A histidine on a helix, with glutamates and leucines nearby, marks this site on a molybdopterin-binding oxidoreductase from Paenibacillus. The binder is a 70-residue minibinder. All structures and binding outcomes here are computed, not measured.

Target: MSYNEGRETRIQIEHDEFGIESWTAEAMAELAGESFPIGERVPETVGNAFDWAIWYEEWLHLLAHTSHCKLSPPKQLKLYAADQFEAVIPWEQLQDAAVLFAEPDGSPLAKGGPIRLFVPNGSSKCLNVKSIVRIVVSTQEEGSDEATYGFKQQFSLEDMTIKKRSTT

Starting binder: QSELARLPLEEFKKKFVSEGFIANYNALISMDREQLAEFLSQFTPEQAAFIAEMLEDRAERRERRRRRRQ

This is the structural model for those sequences.
Amino acid sequence: MSYNEGRETRIQIEHDEFGIESWTAEAMAELAGESFPIGERVPETVGNAFDWAIWYEEWLHLLAHTSHCKLSPPKQLKLYAADQFEAVIPWEQLQDAAVLFAEPDGSPLAKGGPIRLFVPNGSSKCLNVKSIVRIVVSTQEEGSDEATYGFKQQFSLEDMTIKKRSTT
Amino acid sequence: QSELARLPLEEFKKKFVSEGFIANYNALISMDREQLAEFLSQFTPEQAAFIAEMLEDRAERRERRRRRRQ
């Protein structure tokens, strides 16, 4: 598998009031603009990351220039991994979220690509979701008008951290 | 003489934004004045103004974020 194949892997990004777009990890990082060592937010983790909230802000501004869409404030971020793992994270928990997208040398992630999302908690055992291939920005809380017990069972940082990341 | 330059402005905006991310939007910010003028010369005045506005808006947002971190 070539270096370019890792850089061409696509992540589907959906906003429930707009639609679906296809992004490479490199394009997302470029839009966010400033990368940083993930270890600054997640102890003992190695690689280059971008700030999730900054990426989303920049994405909204691009939409404003092209589509004149006025999108509701987001409520949740839904993440779908290549192995069918799913996570739902309340938007208010994402203020310091970091997206790991590259090895320190800039090459694609050796494991857990195309991107991994971390919700820092001051330890190396924070929530992280690897091998993300689809992201949904939702303006509705899961289960607010739907099945309640399903939402509660899926919606827990503790449940997600129990599905422990044994990476590297 | 860009193929994009033939497009009506609204279609140009959509294509430039979507394809511009692949074409290294941040690299445009790194150009000096002469490099940027040469790059923009391939577009109509309205298209060039759109690109310049996007670059300026992004620079302002990055500066505001930088100030907040302090």

Every mutation is in the binder, and each variant is built on and compared with the best design so far.

## Variant 1

Q: Phe50 rests on target His65, while Arg65 touches target Ile54 and forms salt bridges with Glu57 and Glu58. Do phenylalanine 50 to leucine and arginine 65 to tyrosine do anything to binding?

A: Not really; the pair is predicted to be neutral and is not kept. Leucine still meets His65. Tyrosine lies against all of the arginine's partners and hydrogen-bonds to Glu58, while binder Arg64 pairs with Glu57, perhaps offsetting the lost bridges.

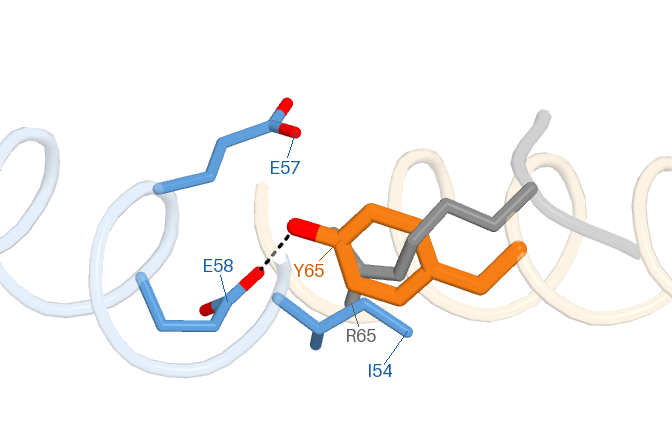
Arginine 65 to tyrosine beside target Ile54, Glu57 and Glu58, with the old side chain gray, the new orange and the target blue. The close-ups each come from a single predicted structure, whose polar contacts are dashed; the text follows the consensus of the predictions, so the two can differ.

## Variant 2

Q: Asn24, on the binder's second helix, only grazes target Glu30. Would asparagine 24 to phenylalanine be a step backward?

A: No, the prediction is more like standing still. The ring also just brushes Glu30, so it probably finds little surface to bury.

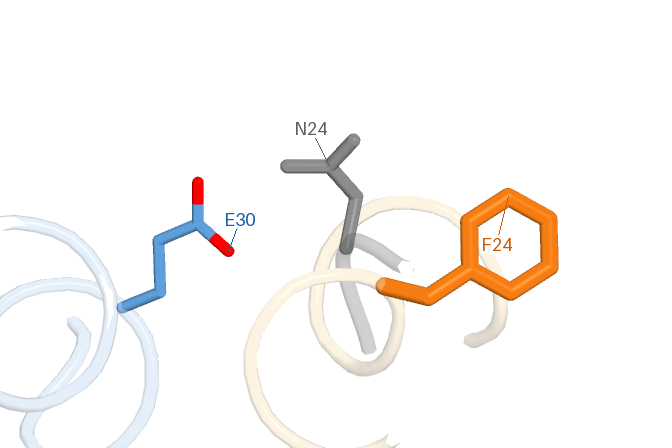
Asparagine 24 to phenylalanine near target Glu30.

## Variant 3

Q: Lys13, on the first helix, lightly touches target His65 and Thr66. Is lysine 13 to valine likely to strengthen binding?

A: No, predicted binding weakens. Valine settles against Thr66, and binder Tyr25 and Asn26 lose backbone hydrogen bonds to target Glu30. Variant 2 loses those harmlessly, so the contacts leave this unexplained.

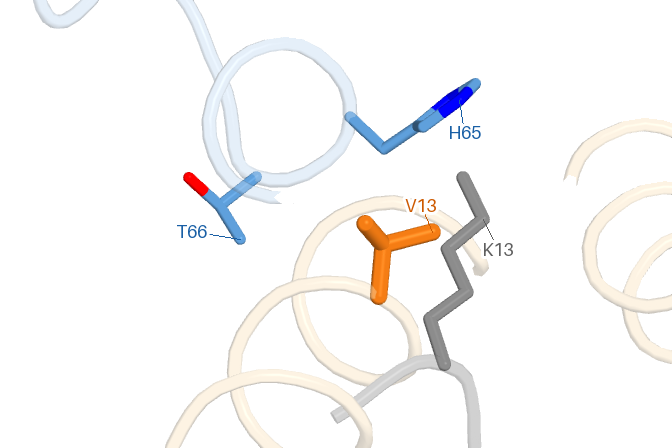
Lysine 13 to valine near target His65 and Thr66.

## Variant 4

Q: Asn24 skims target Glu30, and Arg68 has no lasting partner. What do asparagine 24 to lysine and arginine 68 to asparagine do to affinity?

A: Nothing meaningful; computed affinity holds steady. Neither new side chain engages the target, suggesting that both positions are peripheral.

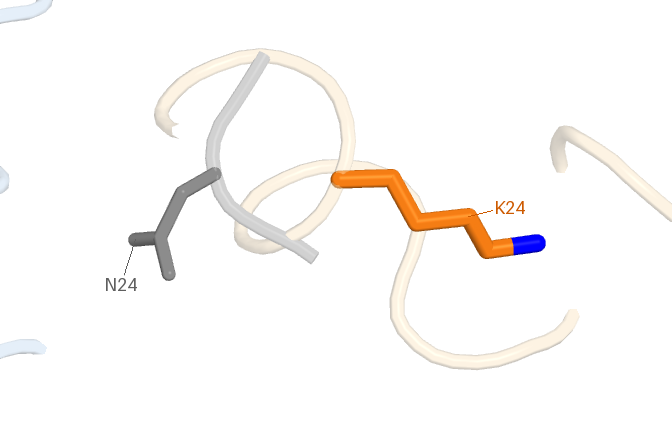
Asparagine 24 to lysine, with no target residue close enough to draw.

## Variant 5

Q: Met54, on the fourth helix, lies against target His65. Would methionine 54 to lysine hurt the binder's grip?

A: Yes, the predicted grip is far weaker, and the binder has no reliable placement. Burying a charge in a nonpolar contact is a plausible cause.

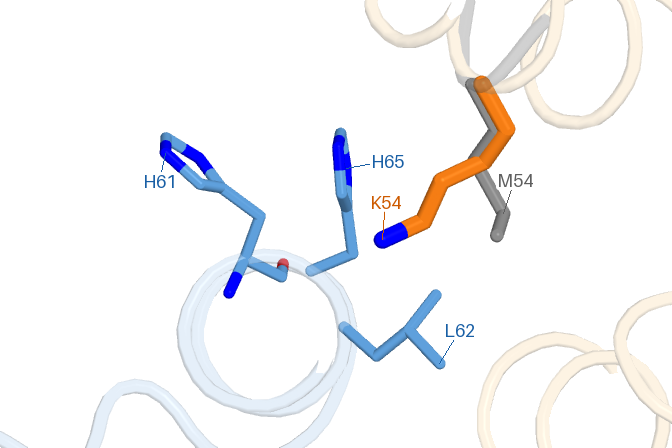
Methionine 54 to lysine, overlaid on the earlier pose near target His61, Leu62 and His65.

## Variant 6

Q: Asn26 touches and hydrogen-bonds to target Glu30, and Arg69 pairs with target Glu34. Do asparagine 26 to aspartate and arginine 69 to glutamine affect binding?

A: Yes, they weaken it greatly in the prediction. Aspartate brings negative charge beside Glu30 and loses the hydrogen bonds, while glutamine hardly reaches Glu34. Either could be costly on this acidic surface.

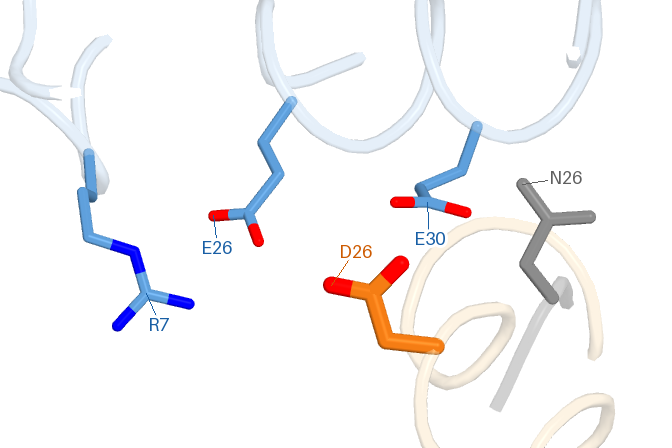
Asparagine 26 to aspartate near target Arg7, Glu26 and Glu30.

## Variant 7

Q: Arg61 lies along target Glu57 and His61 and forms a salt bridge with Glu58. Would arginine 61 to histidine be a step backward?

A: Yes, modelled binding worsens sharply, with no dependable pose. Histidine, shorter and mostly uncharged, probably cannot replace that bridge.

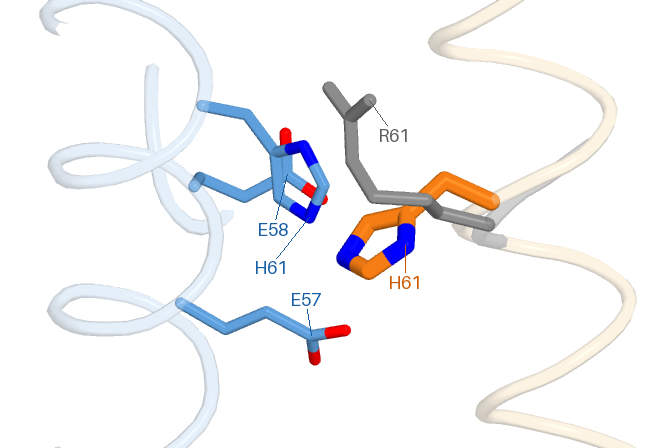
Arginine 61 to histidine, overlaid on the earlier pose near target Glu57, Glu58 and His61.

## Variant 8

Q: Val17 nestles against target Leu62 and Thr66. Is valine 17 to serine likely to strengthen binding?

A: No, it is predicted to be neutral. Serine keeps Thr66 but lets go of Leu62, so that contact seems dispensable here.

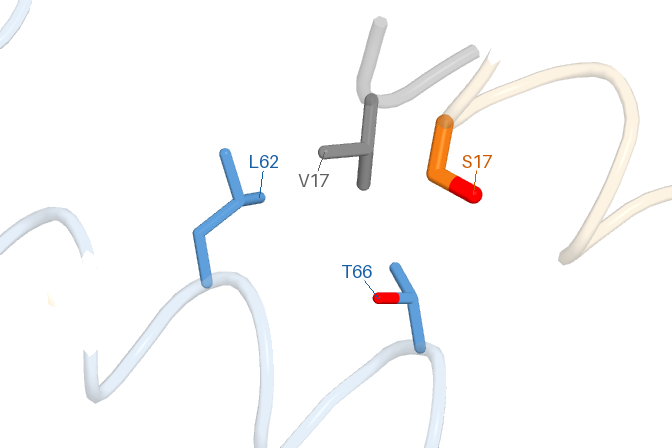
Valine 17 to serine near target Leu62 and Thr66.

## Variant 9

Q: Phe21 covers target Leu31 and Leu62, and Arg61 pairs with target Glu58. What do phenylalanine 21 to histidine and arginine 61 to lysine do to affinity?

A: They lower predicted affinity steeply, leaving the binder's position uncertain. Histidine may be too polar for the leucines, or lysine may lack arginine's reach and bonding geometry; the effects cannot be separated.

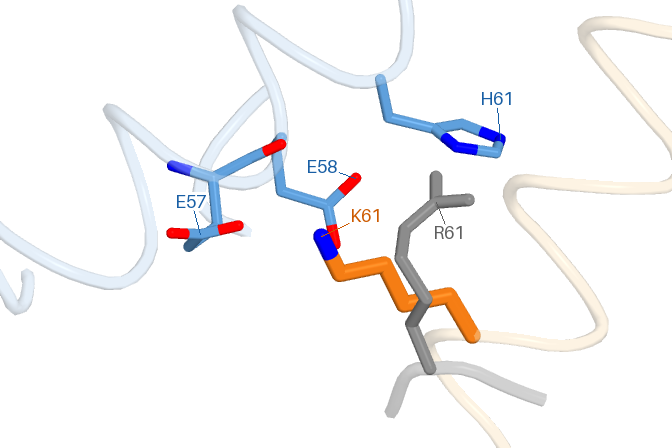
Arginine 61 to lysine near target Glu57, Glu58 and His61.

## Variant 10

Q: Phe50 touches target His65, while Arg58 pairs with target Glu58 and hydrogen-bonds to the backbone of Glu30 and Leu31. Would phenylalanine 50 to tyrosine and arginine 58 to phenylalanine hurt the grip?

A: Yes, they are expected to weaken it. Tyrosine bonds to the His65 backbone, and phenylalanine contacts target Leu31, Glu58, His61 and Leu62. This packing may not repay the arginine's lost polar bonds, though either mutation could contribute.

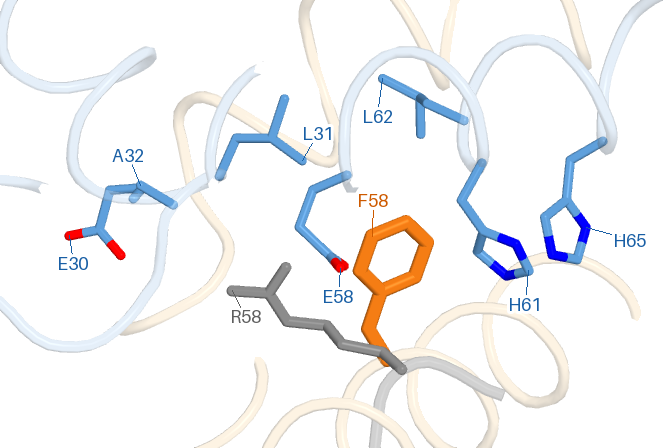
Arginine 58 to phenylalanine among target residues including Glu30, Leu31, Glu58 and Leu62.

## Variant 11

Q: Glu19, in the loop before the second helix, has no regular target contact. Does glutamate 19 to proline do anything to binding?

A: Yes, it strengthens predicted binding and is carried forward. Proline sits against the target strand at Glu21, Ser22 and Trp23, and binder Ile22 gains contact with target Leu31. The ring probably adds nonpolar contact while stiffening the loop.

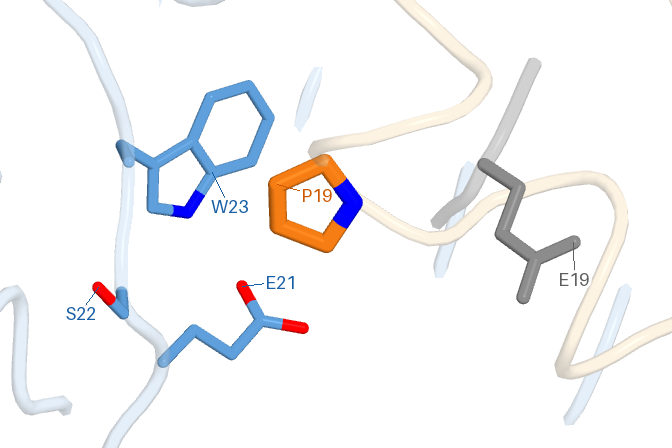
Glutamate 19 to proline near target Glu21, Ser22 and Trp23.

## Variant 12

Q: Arg58 now leans on target Leu31, besides its backbone bonds and its bridge to target Glu58. Would arginine 58 to tyrosine be a step backward?

A: Yes, a large one in the prediction. Tyrosine retains only the Leu31 packing, and the binder shifts. The arginine's charge and hydrogen bonds appear to anchor the pose.

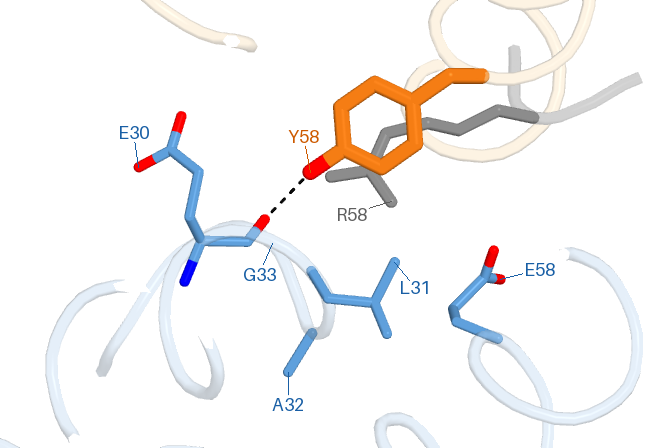
Arginine 58 to tyrosine near target Glu30, Leu31 and Glu58.

## Variant 13

Q: Lys13 grazes target His65 and Thr66, and Val17 touches target Leu62 and Thr66. Are lysine 13 to glutamate and valine 17 to tyrosine likely to strengthen binding?

A: No, computed binding is much weaker. Glutamate finds no partner. Tyrosine extends to His65, while binder Phe50, Glu53 and Met54 lose their packing there. The bulky ring may crowd them out, but the charge reversal could matter too.

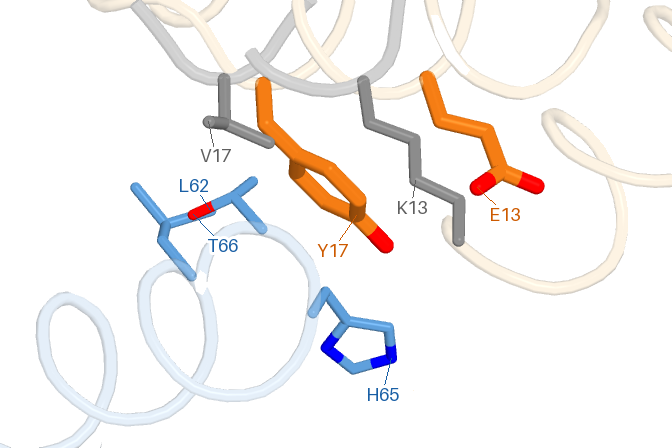
Valine 17 to tyrosine and lysine 13 to glutamate near target Leu62, His65 and Thr66.

## Variant 14

Q: Arg58 links the backbone of target Glu30 and Leu31 with target Glu58. What does arginine 58 to glutamate do to affinity?

A: It lowers modelled affinity drastically. The new carboxylate faces target Glu58, the pose moves, and binder Asn26 loses contacts with Glu30. Repulsion probably compounds the loss of the arginine's bonds.

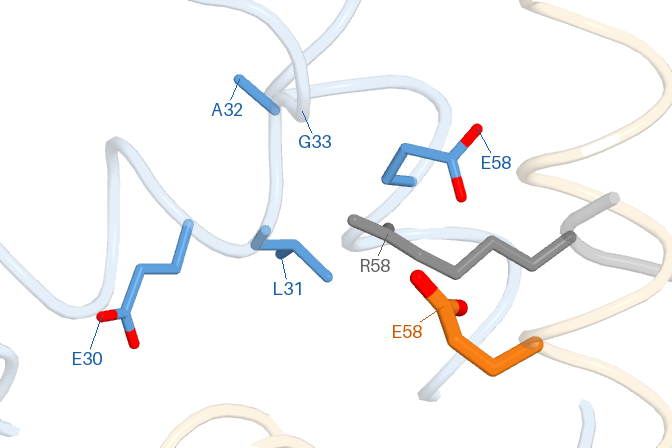
Arginine 58 to glutamate near target Glu30, Leu31 and Glu58.

## Variant 15

Q: Ile22, on the second helix, touches target Trp23, Leu31 and Leu62. Would isoleucine 22 to valine hurt the grip?

A: No, it improves the predicted grip and joins Pro19 in the best design so far. Valine keeps Trp23 and Leu31 and trades Leu62 for Glu30. The smaller side chain may let the helix seat more snugly.

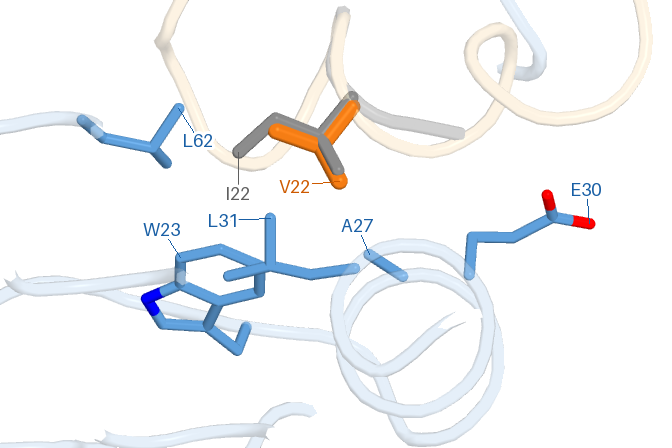
Isoleucine 22 to valine among target Trp23, Ala27, Glu30, Leu31 and Leu62.

## Variant 16

Q: Gly20 makes no consistent contact, and Met54 rests on target His65. Do glycine 20 to glutamate and methionine 54 to valine change binding?

A: Yes, predicted binding strengthens, and both are kept. Glutamate forms a salt bridge with target Arg10. Valine, nonpolar unlike the earlier lysine, stays on His65, where binder Glu53 gains a hydrogen bond and Asp57 gains packing. Either mutation may supply the benefit.

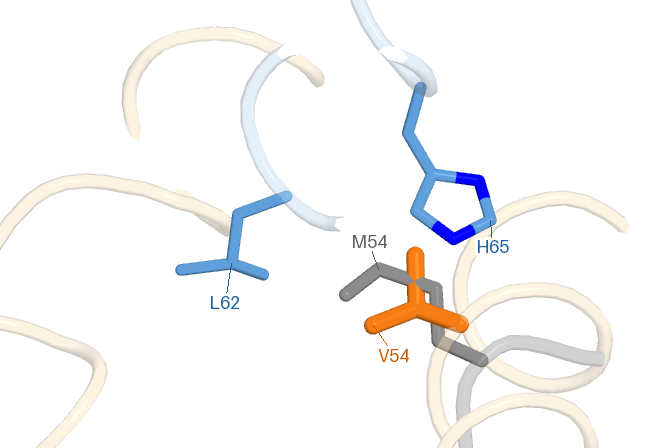
Methionine 54 to valine near target Leu62 and His65.

## Variant 17

Q: Val17 contacts target Leu62 and Thr66, and Arg68 remains unengaged. Would valine 17 to threonine and arginine 68 to glutamate be a step backward?

A: No, predicted binding stays level, and neither is adopted. Threonine, shaped like valine, preserves its contacts, and glutamate stays clear of the target.

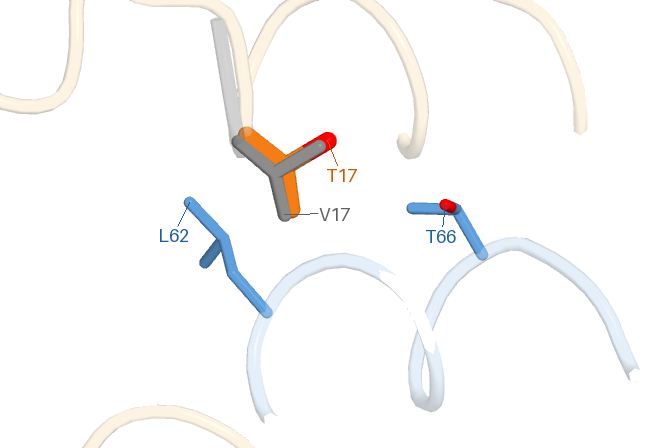
Valine 17 to threonine near target Leu62 and Thr66.

## What the target wants

The best design is variant 16, carrying Pro19, Glu20, Val22 and Val54. It is predicted to bind far better than the start, with a confidently modelled interface.

Final binder: QSELARLPLEEFKKKFVSPEFVANYNALISMDREQLAEFLSQFTPEQAAFIAEVLEDRAERRERRRRRRQ

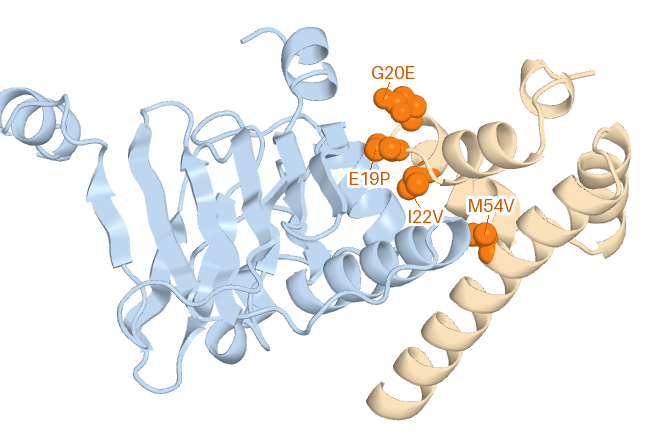
The final complex, target pale blue and binder pale orange, with side chains that differ from the start as orange spheres.

The predictions favor arginine at binder positions 58 and 61, both paired with target Glu58; every variant replacing either fares worse. Binder Arg65 and Arg69 add bridges to the acidic surface, although tyrosine appears tolerable at 65. Target His65 is best surrounded by nonpolar side chains at binder positions 50 and 54, with hydrogen bonds from Glu53 and Asp57.

Near target Trp23, the models prefer binder Pro19 and a compact Val22, with Glu20 reaching target Arg10 and Asn26 bonding to target Glu30. Binder position 17 accepts small side chains, and 24 and 68 seem permissive.

The predictions argue against lysine at binder position 54, aromatic or acidic residues at 58, and replacing Lys13. Aspartate at 26, histidine at 21 and tyrosine at 17 are also suspect, though each is tested only alongside another mutation.